The site on this DUF2591 domain-containing protein from Burkholderiaceae poses a problem of mixed chemistry. Its strands expose aliphatic and aromatic side chains, bordered by an acidic turn and by loops bearing serine and arginine. A binder has to cover the nonpolar surface while accommodating polar groups that would otherwise be surrounded by water. Here an 86-residue helical minibinder was varied, each variant being made from and compared with the best so far, called the working design. All structures were predicted, and every binding outcome was computed from them rather than measured.

Target sequence: MKVRELICDPLDVWVCRAELEEFNGRRMGHDVIASIKAKLGVDLPYWPSRDWAIGGRIIDRERIAVYWDVDEWVALWRAESSASGTLHARGPIMAGPTALIAAMRCYVASKFGDEVPA

Starting binder: SEEERQIERINAILDEEVSKHPELKTLSMQVRAAHEVAESAVKKGITDPEEIRRRFREFLKEFVPKFEKEIAERKRRRGGGGAASQ

Here is the predicted structure of the unmutated complex.
Amino acid sequence: MKVRELICDPLDVWVCRAELEEFNGRRMGHDVIASIKAKLGVDLPYWPSRDWAIGGRIIDRERIAVYWDVDEWVALWRAESSASGTLHARGPIMAGPTALIAAMRCYVASKFGDEVPA
Amino acid sequence: SEEERQIERINAILDEEVSKHPELKTLSMQVRAAHEVAESAVKKGITDPEEIRRRFREFLKEFVPKFEKEIAERKRRRGGGGAASQ
Repeated sequence: MKVRELICDPLDVWVCRAELEEFNGRRMGHDVIASIKAKLGVDLPYWPSRDWAIGGRIIDRERIAVYWDVDEWVALWRAESSASGTLHARGPIMAGPTALIAAMRCYVASKFGDEVPA
Repeated sequence: SEEERQIERINAILDEEVSKHPELKTLSMQVRAAHEVAESAVKKGITDPEEIRRRFREFLKEFVPKFEKEIAERKRRRGGGGAASQ
């Protein structure tokens, strides 16, 4: 399954798994999601690609830049501006129909590359 | 880290190269072209600044027309998208 095509629940699950890689490789699954919710203090459904309160923290921490490009959002992982006024990503670039979707795809790719198991 | 310093050196070289190419008309063109060449250079272990610059110039010959064609198609779809109601 290509990360650039992840959306909805599959995308949110893989964001959870990426968060677990960030927290030192804890096991994936329902108990893992509960651990993330407990650590983040979120007691509601966990939808980082649809909830700015959740996804925005990841964007901030990972320094993900997002910009609108014609008909889609583009996200750059660990973006840096340059003296010439352009942007450089220090990892993957992804696109999506919303800024959160693009950013969360970008974050997932930063941990797992361009493809993930179905 | 050494990888971070390598990426920084490559990006500095490509930043200079981007400024020399007015055919890179938009931020998106600049970002994509620099990213593709930087990623390739890191993967291949290329550290020679002149080789990186040469690879960038060669890359642009195919990249610019392909990217402009893609953007034109996306703009046509967006401009007609509401009428077409996909």

At the start, the binder's first helix ran past target Ser82, Ser84, His88 and Arg90. Its second helix lay over target Leu76, Leu87 and Ile93, and its third reached the acidic turn from target Asp69 to Glu72. All mutations below are in the binder.

## Variant 1: E8N+R32Y

The E8N+R32Y variant was predicted to be a much stronger binder than the starting design. On helix 1, Glu8 had formed a salt bridge with target Arg90, which Asn8 replaced with a hydrogen bond. On helix 2, Arg32 had only grazed target Ile93, whereas Tyr32 lay against both Val74 and Ile93. An aromatic ring plausibly suits that aliphatic patch better than a charged group, although neither mutation was tested alone. Both were carried forward.

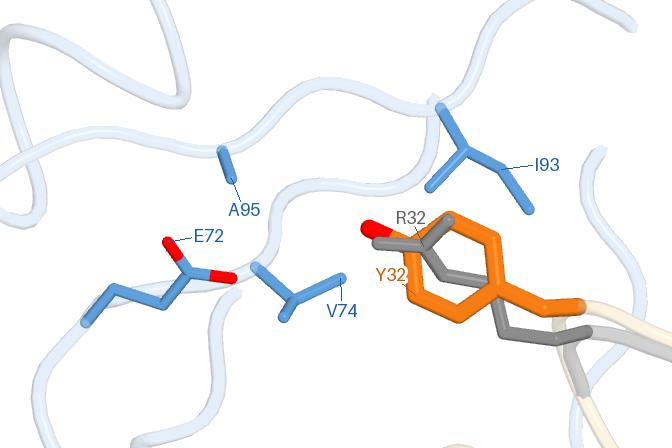
R32Y beside target Glu72, Val74, Ile93 and Ala95, with the old side chain in gray, the new one in orange and target residues in blue. These views use one predicted model apiece and draw its polar contacts as dashes; only those that persist from model to model count as bonds in the text.

## Variant 2: E3R+N8E+N11D

Against the target, E3R+N8E+N11D made for a far worse predicted binder. In the working design, binder Asn8 hydrogen-bonded to target Arg90 and Asn11 rested against target His88, while Glu3 had no lasting partner. The variant could not be placed reliably, so its contacts are unknown. New carboxylates close together on helix 1 may have been unfavorable, but the loss cannot be assigned to any one mutation.

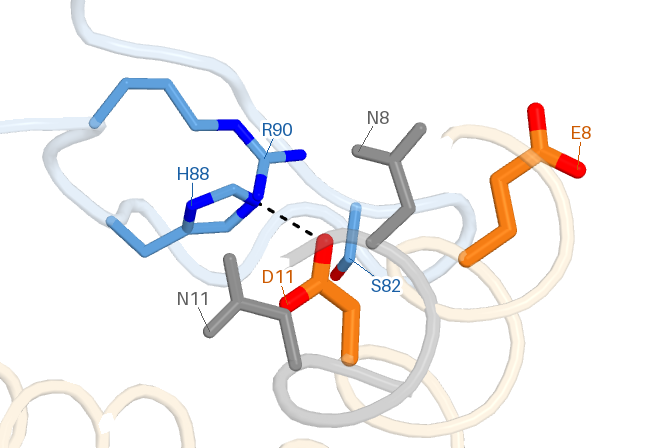
N11D and N8E with target Ser82, His88 and Arg90.

## Variant 3: L27F

With L27F, predicted binding improved. Leu27 on helix 2 had touched target Tyr67 and Thr86, and the larger Phe27 kept both while reaching Leu87. Elsewhere, binder Gln30 met target Thr86, binder Asp15 exchanged a hydrogen bond to target Ser82 for one to the backbone of Ala83, and binder Val31 lost contact with target Leu76 and Leu87. The ring's broader coverage apparently outweighed what was given up, and L27F joined the working design.

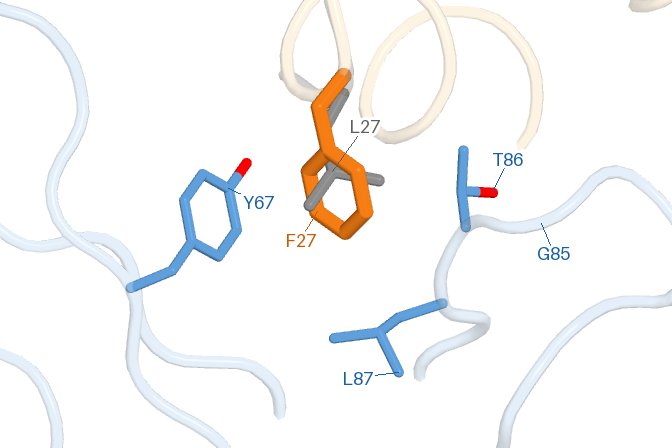
L27F with target Tyr67, Gly85, Thr86 and Leu87.

## Variant 4: F27L+A83S

The F27L+A83S variant was modelled as a weaker binder than the working design. The restored Leu27 touched only target Tyr67, losing Thr86 and Leu87, and the shifts at binder Asp15, Gln30 and Val31 were reversed. Binder position 83, in a loop, made no persistent contact as alanine or serine, so removal of the ring is the likelier cause. Phe27 stayed.

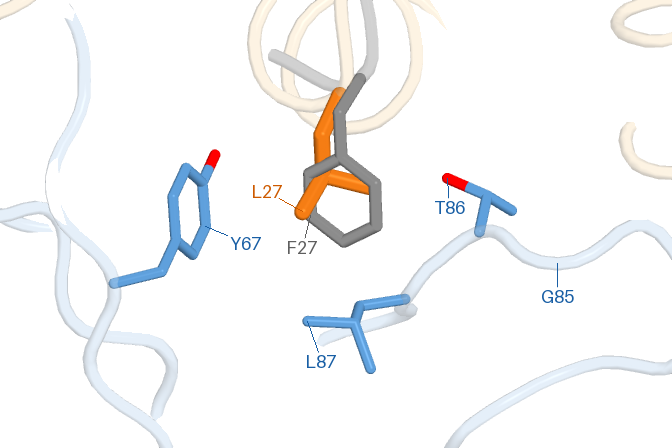
F27L with target Tyr67, Gly85, Thr86 and Leu87.

## Variant 5: R74H+R78N+A83L

R74H+R78N+A83L made for a much worse binder in the prediction. Arg74 on helix 3 had formed salt bridges with target Asp69, Asp71 and Glu72 and a hydrogen bond to the Asp69 backbone. Binder Arg78 had only brushed target Val70, and binder Ala83 had no regular partner. No dependable complex emerged for the variant. Stripping positive charge from beside the acidic turn is a reasonable explanation, though the mutations were not separated here.

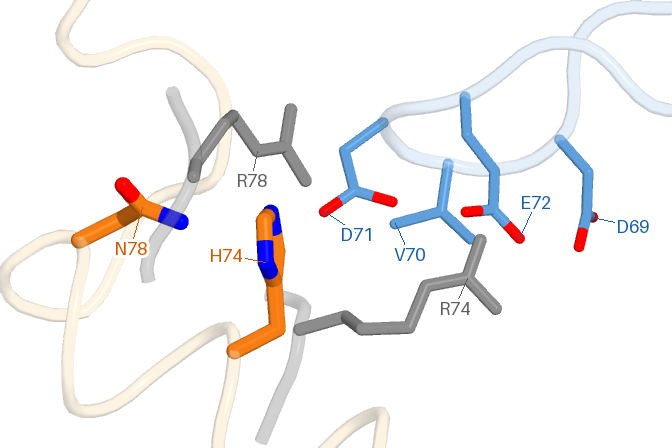
R74H and R78N laid onto the earlier design's pose, with target Asp69, Val70, Asp71 and Glu72.

## Variant 6: E4D+D15Q+H35Y

Under E4D+D15Q+H35Y, computed binding worsened sharply. Binder Asp15 had hydrogen-bonded to target His88 and the backbone of Ala83, binder His35 had leaned on target Ile93, and binder Glu4 had skimmed target Arg90. The variant's position on the target was uncertain. A longer, neutral glutamine could have upset the loop contacts, or the bulkier tyrosine could have crowded the strand, and this combination does not distinguish them.

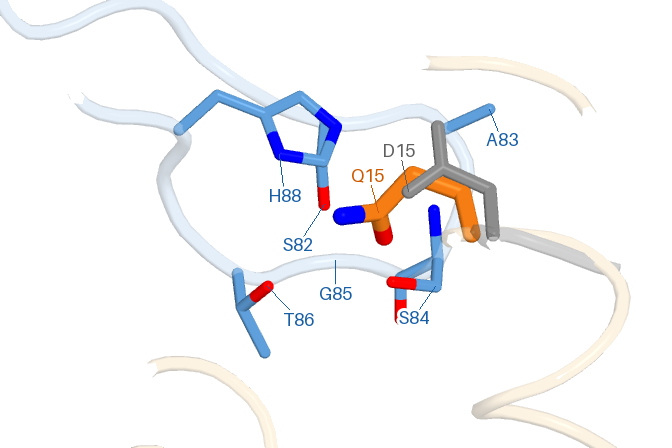
D15Q laid onto the earlier design's pose, with target Ser82, Ala83, Ser84, Gly85, Thr86 and His88.

## Variant 7: H35M

The H35M variant was predicted to bind far more weakly than the working design. His35 on helix 2 had sat against target Ile93, and with methionine there, no convincing binding mode remained. Methionine is ordinarily a good neighbor for isoleucine, so nonpolar character alone seems insufficient. The flat shape or polar nitrogens of the imidazole ring probably mattered.

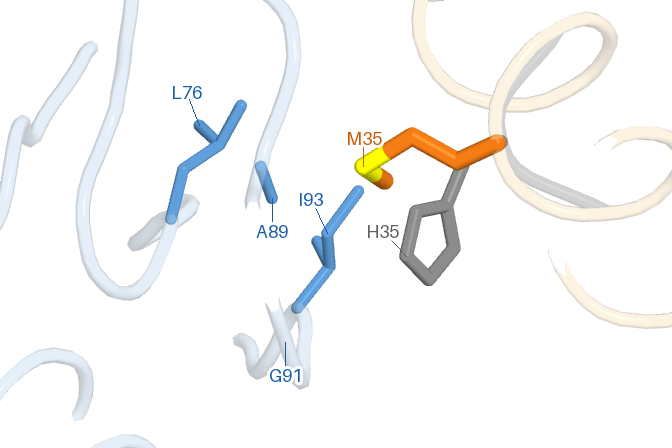
H35M laid onto the earlier design's pose, with target Leu76, Ala89, Gly91 and Ile93.

## Variant 8: A34H

Against the target, A34H made for a worse predicted binder. Ala34 on helix 2 had made no consistent contact, whereas His34 reached target His88. Binder Asp15 shifted its packing from target Ser84 to Ser82, and binder His35 gained contact with target Pro92. Since Asp15 already hydrogen-bonded to His88, the added ring may have disturbed an existing arrangement. The working design kept Ala34.

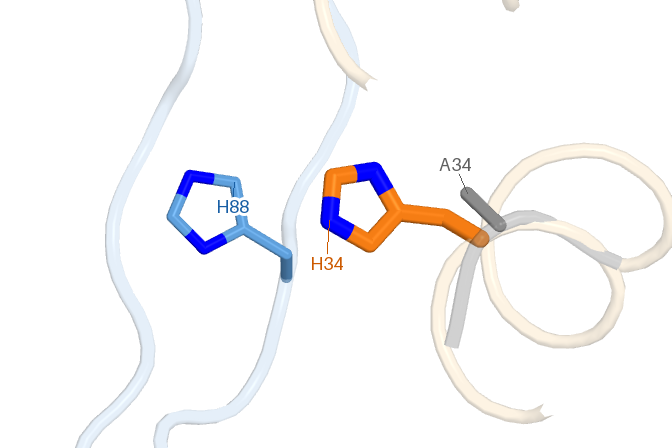
A34H with target His88.

## Variant 9: D15A

With D15A, predicted binding fell steeply. Alanine removed the helix 1 carboxylate from a residue that had hydrogen-bonded to target His88 and the Ala83 backbone and had nestled against Ala83 and Ser84. The variant could not be positioned with confidence. With the surrounding binder residues as they then stood, those interactions appear to have held helix 1 to the target loop.

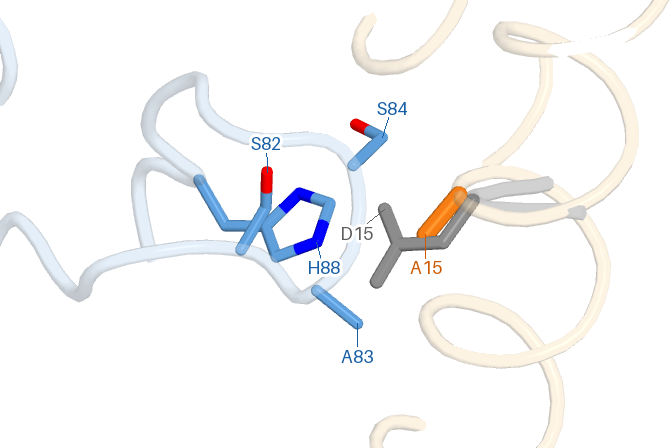
D15A laid onto the earlier design's pose, with target Ser82, Ala83, Ser84 and His88.

## Variant 10: R74L

The R74L variant was computed to be a much weaker binder than the working design. Leucine offers nonpolar bulk but cannot reproduce the salt bridges from binder Arg74 to target Asp69, Asp71 and Glu72, and its side chain donates no hydrogen bond. No reliable complex was obtained. This single mutation isolated the importance of Arg74, most likely as the charged partner of the acidic turn.

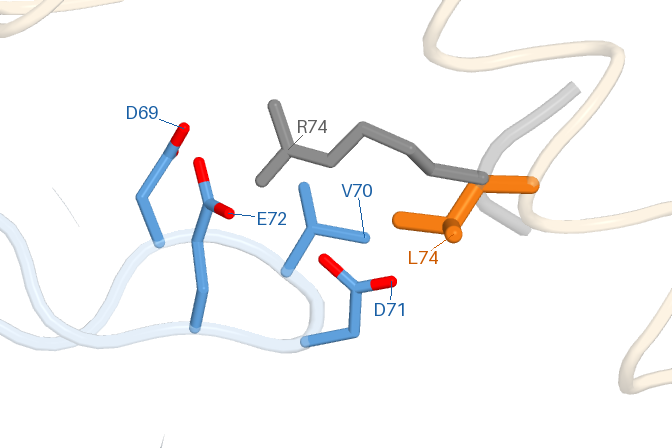
R74L laid onto the earlier design's pose, with target Asp69, Val70, Asp71 and Glu72.

## Variant 11: N11D+S28A

N11D+S28A made for a far worse modelled binder. Ser28 on helix 2 had hydrogen-bonded to target Tyr67 and Asp69, and binder Asn11 had lain beside target His88. The variant had no well-defined placement. Loss of the serine hydroxyl is one plausible cause, but N11D had also appeared in the unfavorable variant 2, so either or both could be responsible.

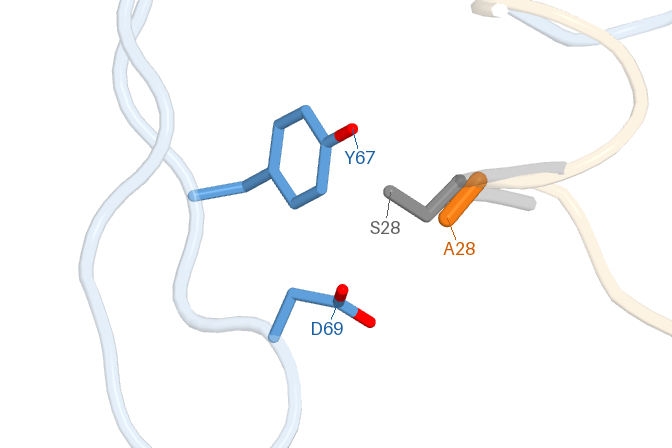
S28A laid onto the earlier design's pose, with target Tyr67 and Asp69.

## Variant 12: Q30M+Y32L+R74K

With Q30M+Y32L+R74K, expected binding deteriorated greatly. Binder Gln30 had contacted target Thr86, Tyr32 had covered target Val74 and Ile93, and binder Arg74 had engaged the acidic turn. The new complex was too uncertain to interpret. Lysine keeps the charge but lacks arginine's broad array of hydrogen-bond donors, and leucine lacks tyrosine's flat face. Either difference could have contributed, as could the change at position 30.

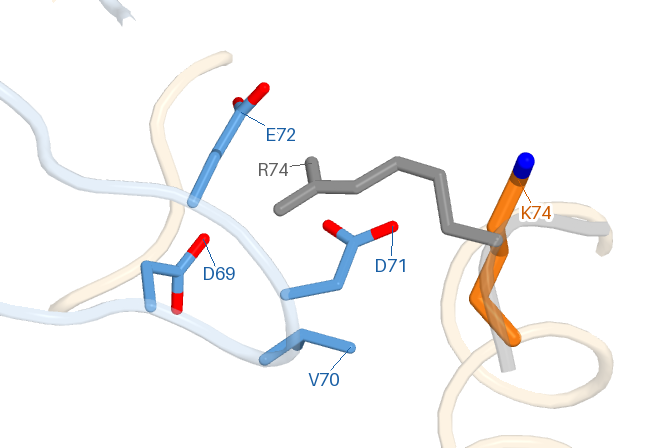
R74K laid onto the earlier design's pose, with target Asp69, Val70, Asp71 and Glu72.

## Variant 13: D15A+F27I+A34H

The D15A+F27I+A34H variant was predicted to be a stronger binder than the working design. Binder Ala15 gave up the aspartate's contacts and made a backbone hydrogen bond to target Ser84, while binder His34 settled against target His88. Ile27 retained only target Tyr67 among the phenylalanine's partners, but binder Val18 now met target Thr86, and binder Val31 regained target Leu76 and Leu87. Packing was lost between binder Ser28 and target Tyr67, and between binder Gln30 and target Thr86.

D15A and A34H had each been unfavorable alone, so the effects were not additive. One reading is that His34 could engage His88 usefully once Asp15 was gone, while the smaller Ile27 let the valines approach the strands. F27I was never tested alone, so the credit belongs to the set. All three were carried forward.

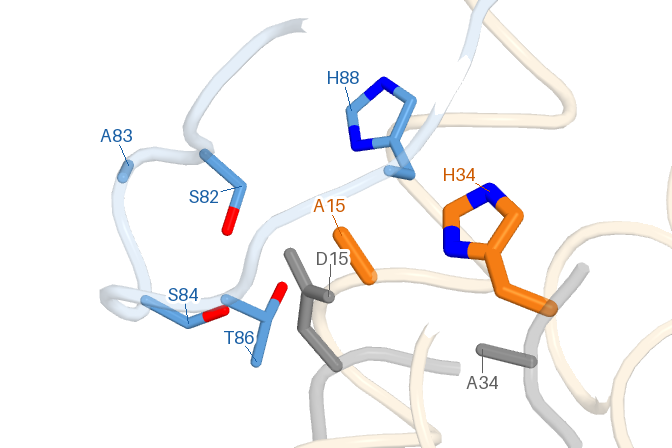
D15A and A34H with target Ser82, Ala83, Ser84, Thr86 and His88.

## Variant 14: H35V

Against the target, H35V made for a much worse predicted binder. In the new working design, His35 both touched target Ile93 and hydrogen-bonded to the backbone of Gly91. Valine is shorter, has no polar side-chain group and is less favorable in a helix, and it left the complex unresolved. Together with H35M, this suggests that the position depends on histidine's combination of shape and polarity.

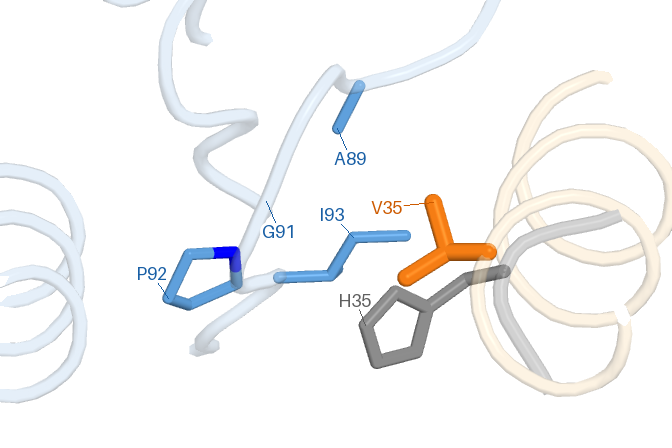
H35V laid onto the earlier design's pose, with target Ala89, Gly91, Pro92 and Ile93.

## Variant 15: E4Y+N11H+V31M

Under E4Y+N11H+V31M, computed binding worsened by a wide margin. Binder Tyr4, like the glutamate before it, scarcely reached target Arg90, while His11 kept the contact with target His88 and added Arg90. Binder Val31 had fitted against target Leu76, Leu87 and Ile93, but Met31 lay against Tyr67 and Leu76. Binder Ile27 lost target Tyr67 and binder Tyr32 lost target Val74, although binder Arg78 gained target Val70. The longer methionine may have displaced its helix 2 neighbors, though its effect was not isolated.

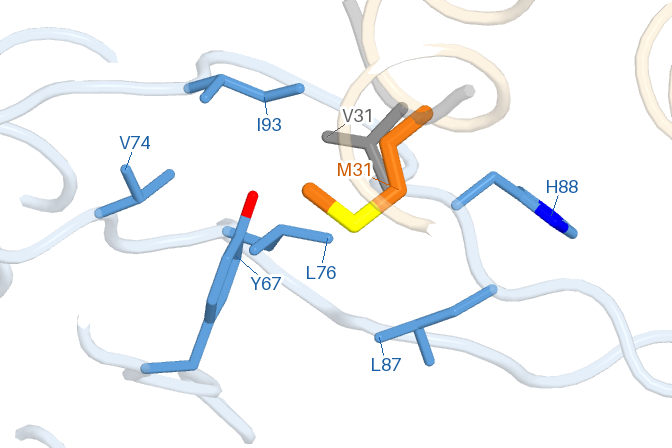
V31M with target Tyr67, Val74, Leu76, Leu87, His88 and Ile93.

## Variant 16: E4L+H34T

The E4L+H34T variant was modelled as a far weaker binder than the working design. Binder Leu4 made fuller contact with target Arg90 than Glu4 had, and binder Arg78 met target Val70, but Thr34 kept only a glancing contact with target His88. Losing the histidine ring there is a plausible cause. Removing a negative charge near Arg90 may also have carried a cost.

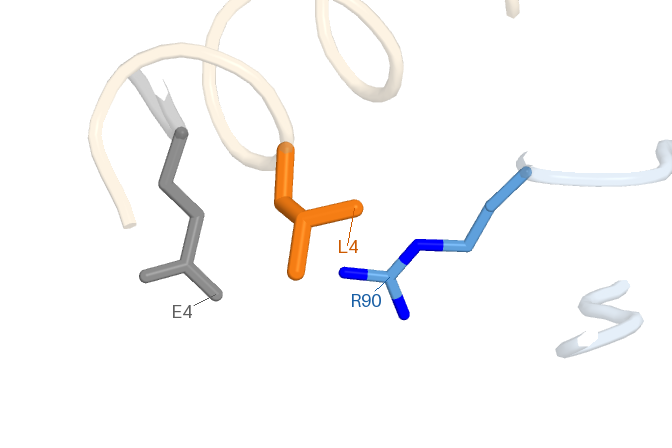
E4L with target Arg90.

## Variant 17: V18I+Y32F

V18I+Y32F made for a worse binder in the prediction. Ile18 on helix 1 still touched target Thr86, and Phe32 on helix 2 still covered target Val74 and Ile93. The unchanged contacts do not explain the decline, which could stem from the added methyl group, the missing hydroxyl or both. Neither mutation was kept.

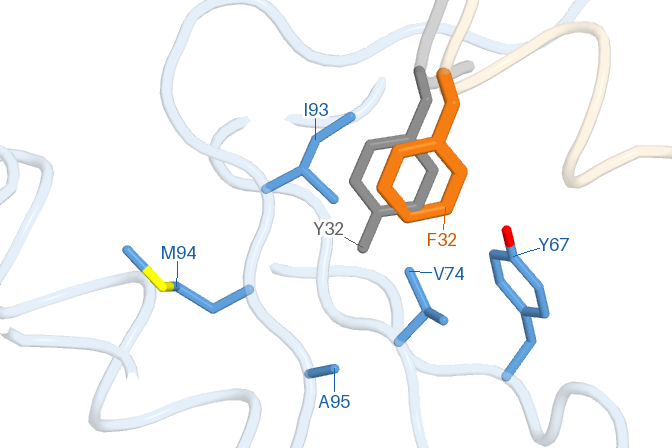
Y32F with target Tyr67, Val74, Ile93, Met94 and Ala95.

## The resulting design

Variant 13 was the best overall, with a confidently modelled interface and much better predicted binding than the start. It differed from the starting binder by E8N+D15A+L27I+R32Y+A34H.

Final sequence: SEEERQINRINAILAEEVSKHPELKTISMQVYAHHEVAESAVKKGITDPEEIRRRFREFLKEFVPKFEKEIAERKRRRGGGGAASQ

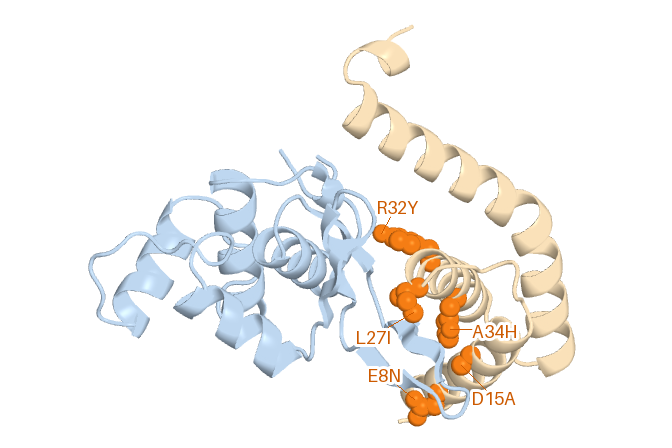
The whole final complex, with the target in pale blue, the binder in pale orange and side chains that differ from the start as orange spheres.

The predictions favor a helix 2 closely fitted to the target's strands: compact Val31 against target Leu76, Leu87 and Ile93, Tyr32 over target Val74 and Ile93, and a hydrophobic residue at position 27 beside target Tyr67. Single mutations gave the clearest support to binder His35, next to target Gly91 and Ile93, and binder Arg74, facing the acidic turn. Small polar side chains at binder positions 8, 11 and 28 served target Arg90, His88 and the Tyr67 and Asp69 pair respectively, though they were tested only in combinations.

Around target His88, the predictions favor treating binder positions 15, 27 and 34 as a unit: Asp15 with Phe27 and Ala34 or, better, Ala15 with Ile27 and His34. They argue against nonpolar replacements for His35 or Arg74 and, less directly, against a long side chain at position 31, an acid at position 11 or leucine or phenylalanine in place of Tyr32. They favor judging each new contact together with its neighbors, since several variants gained contacts and still lost predicted affinity.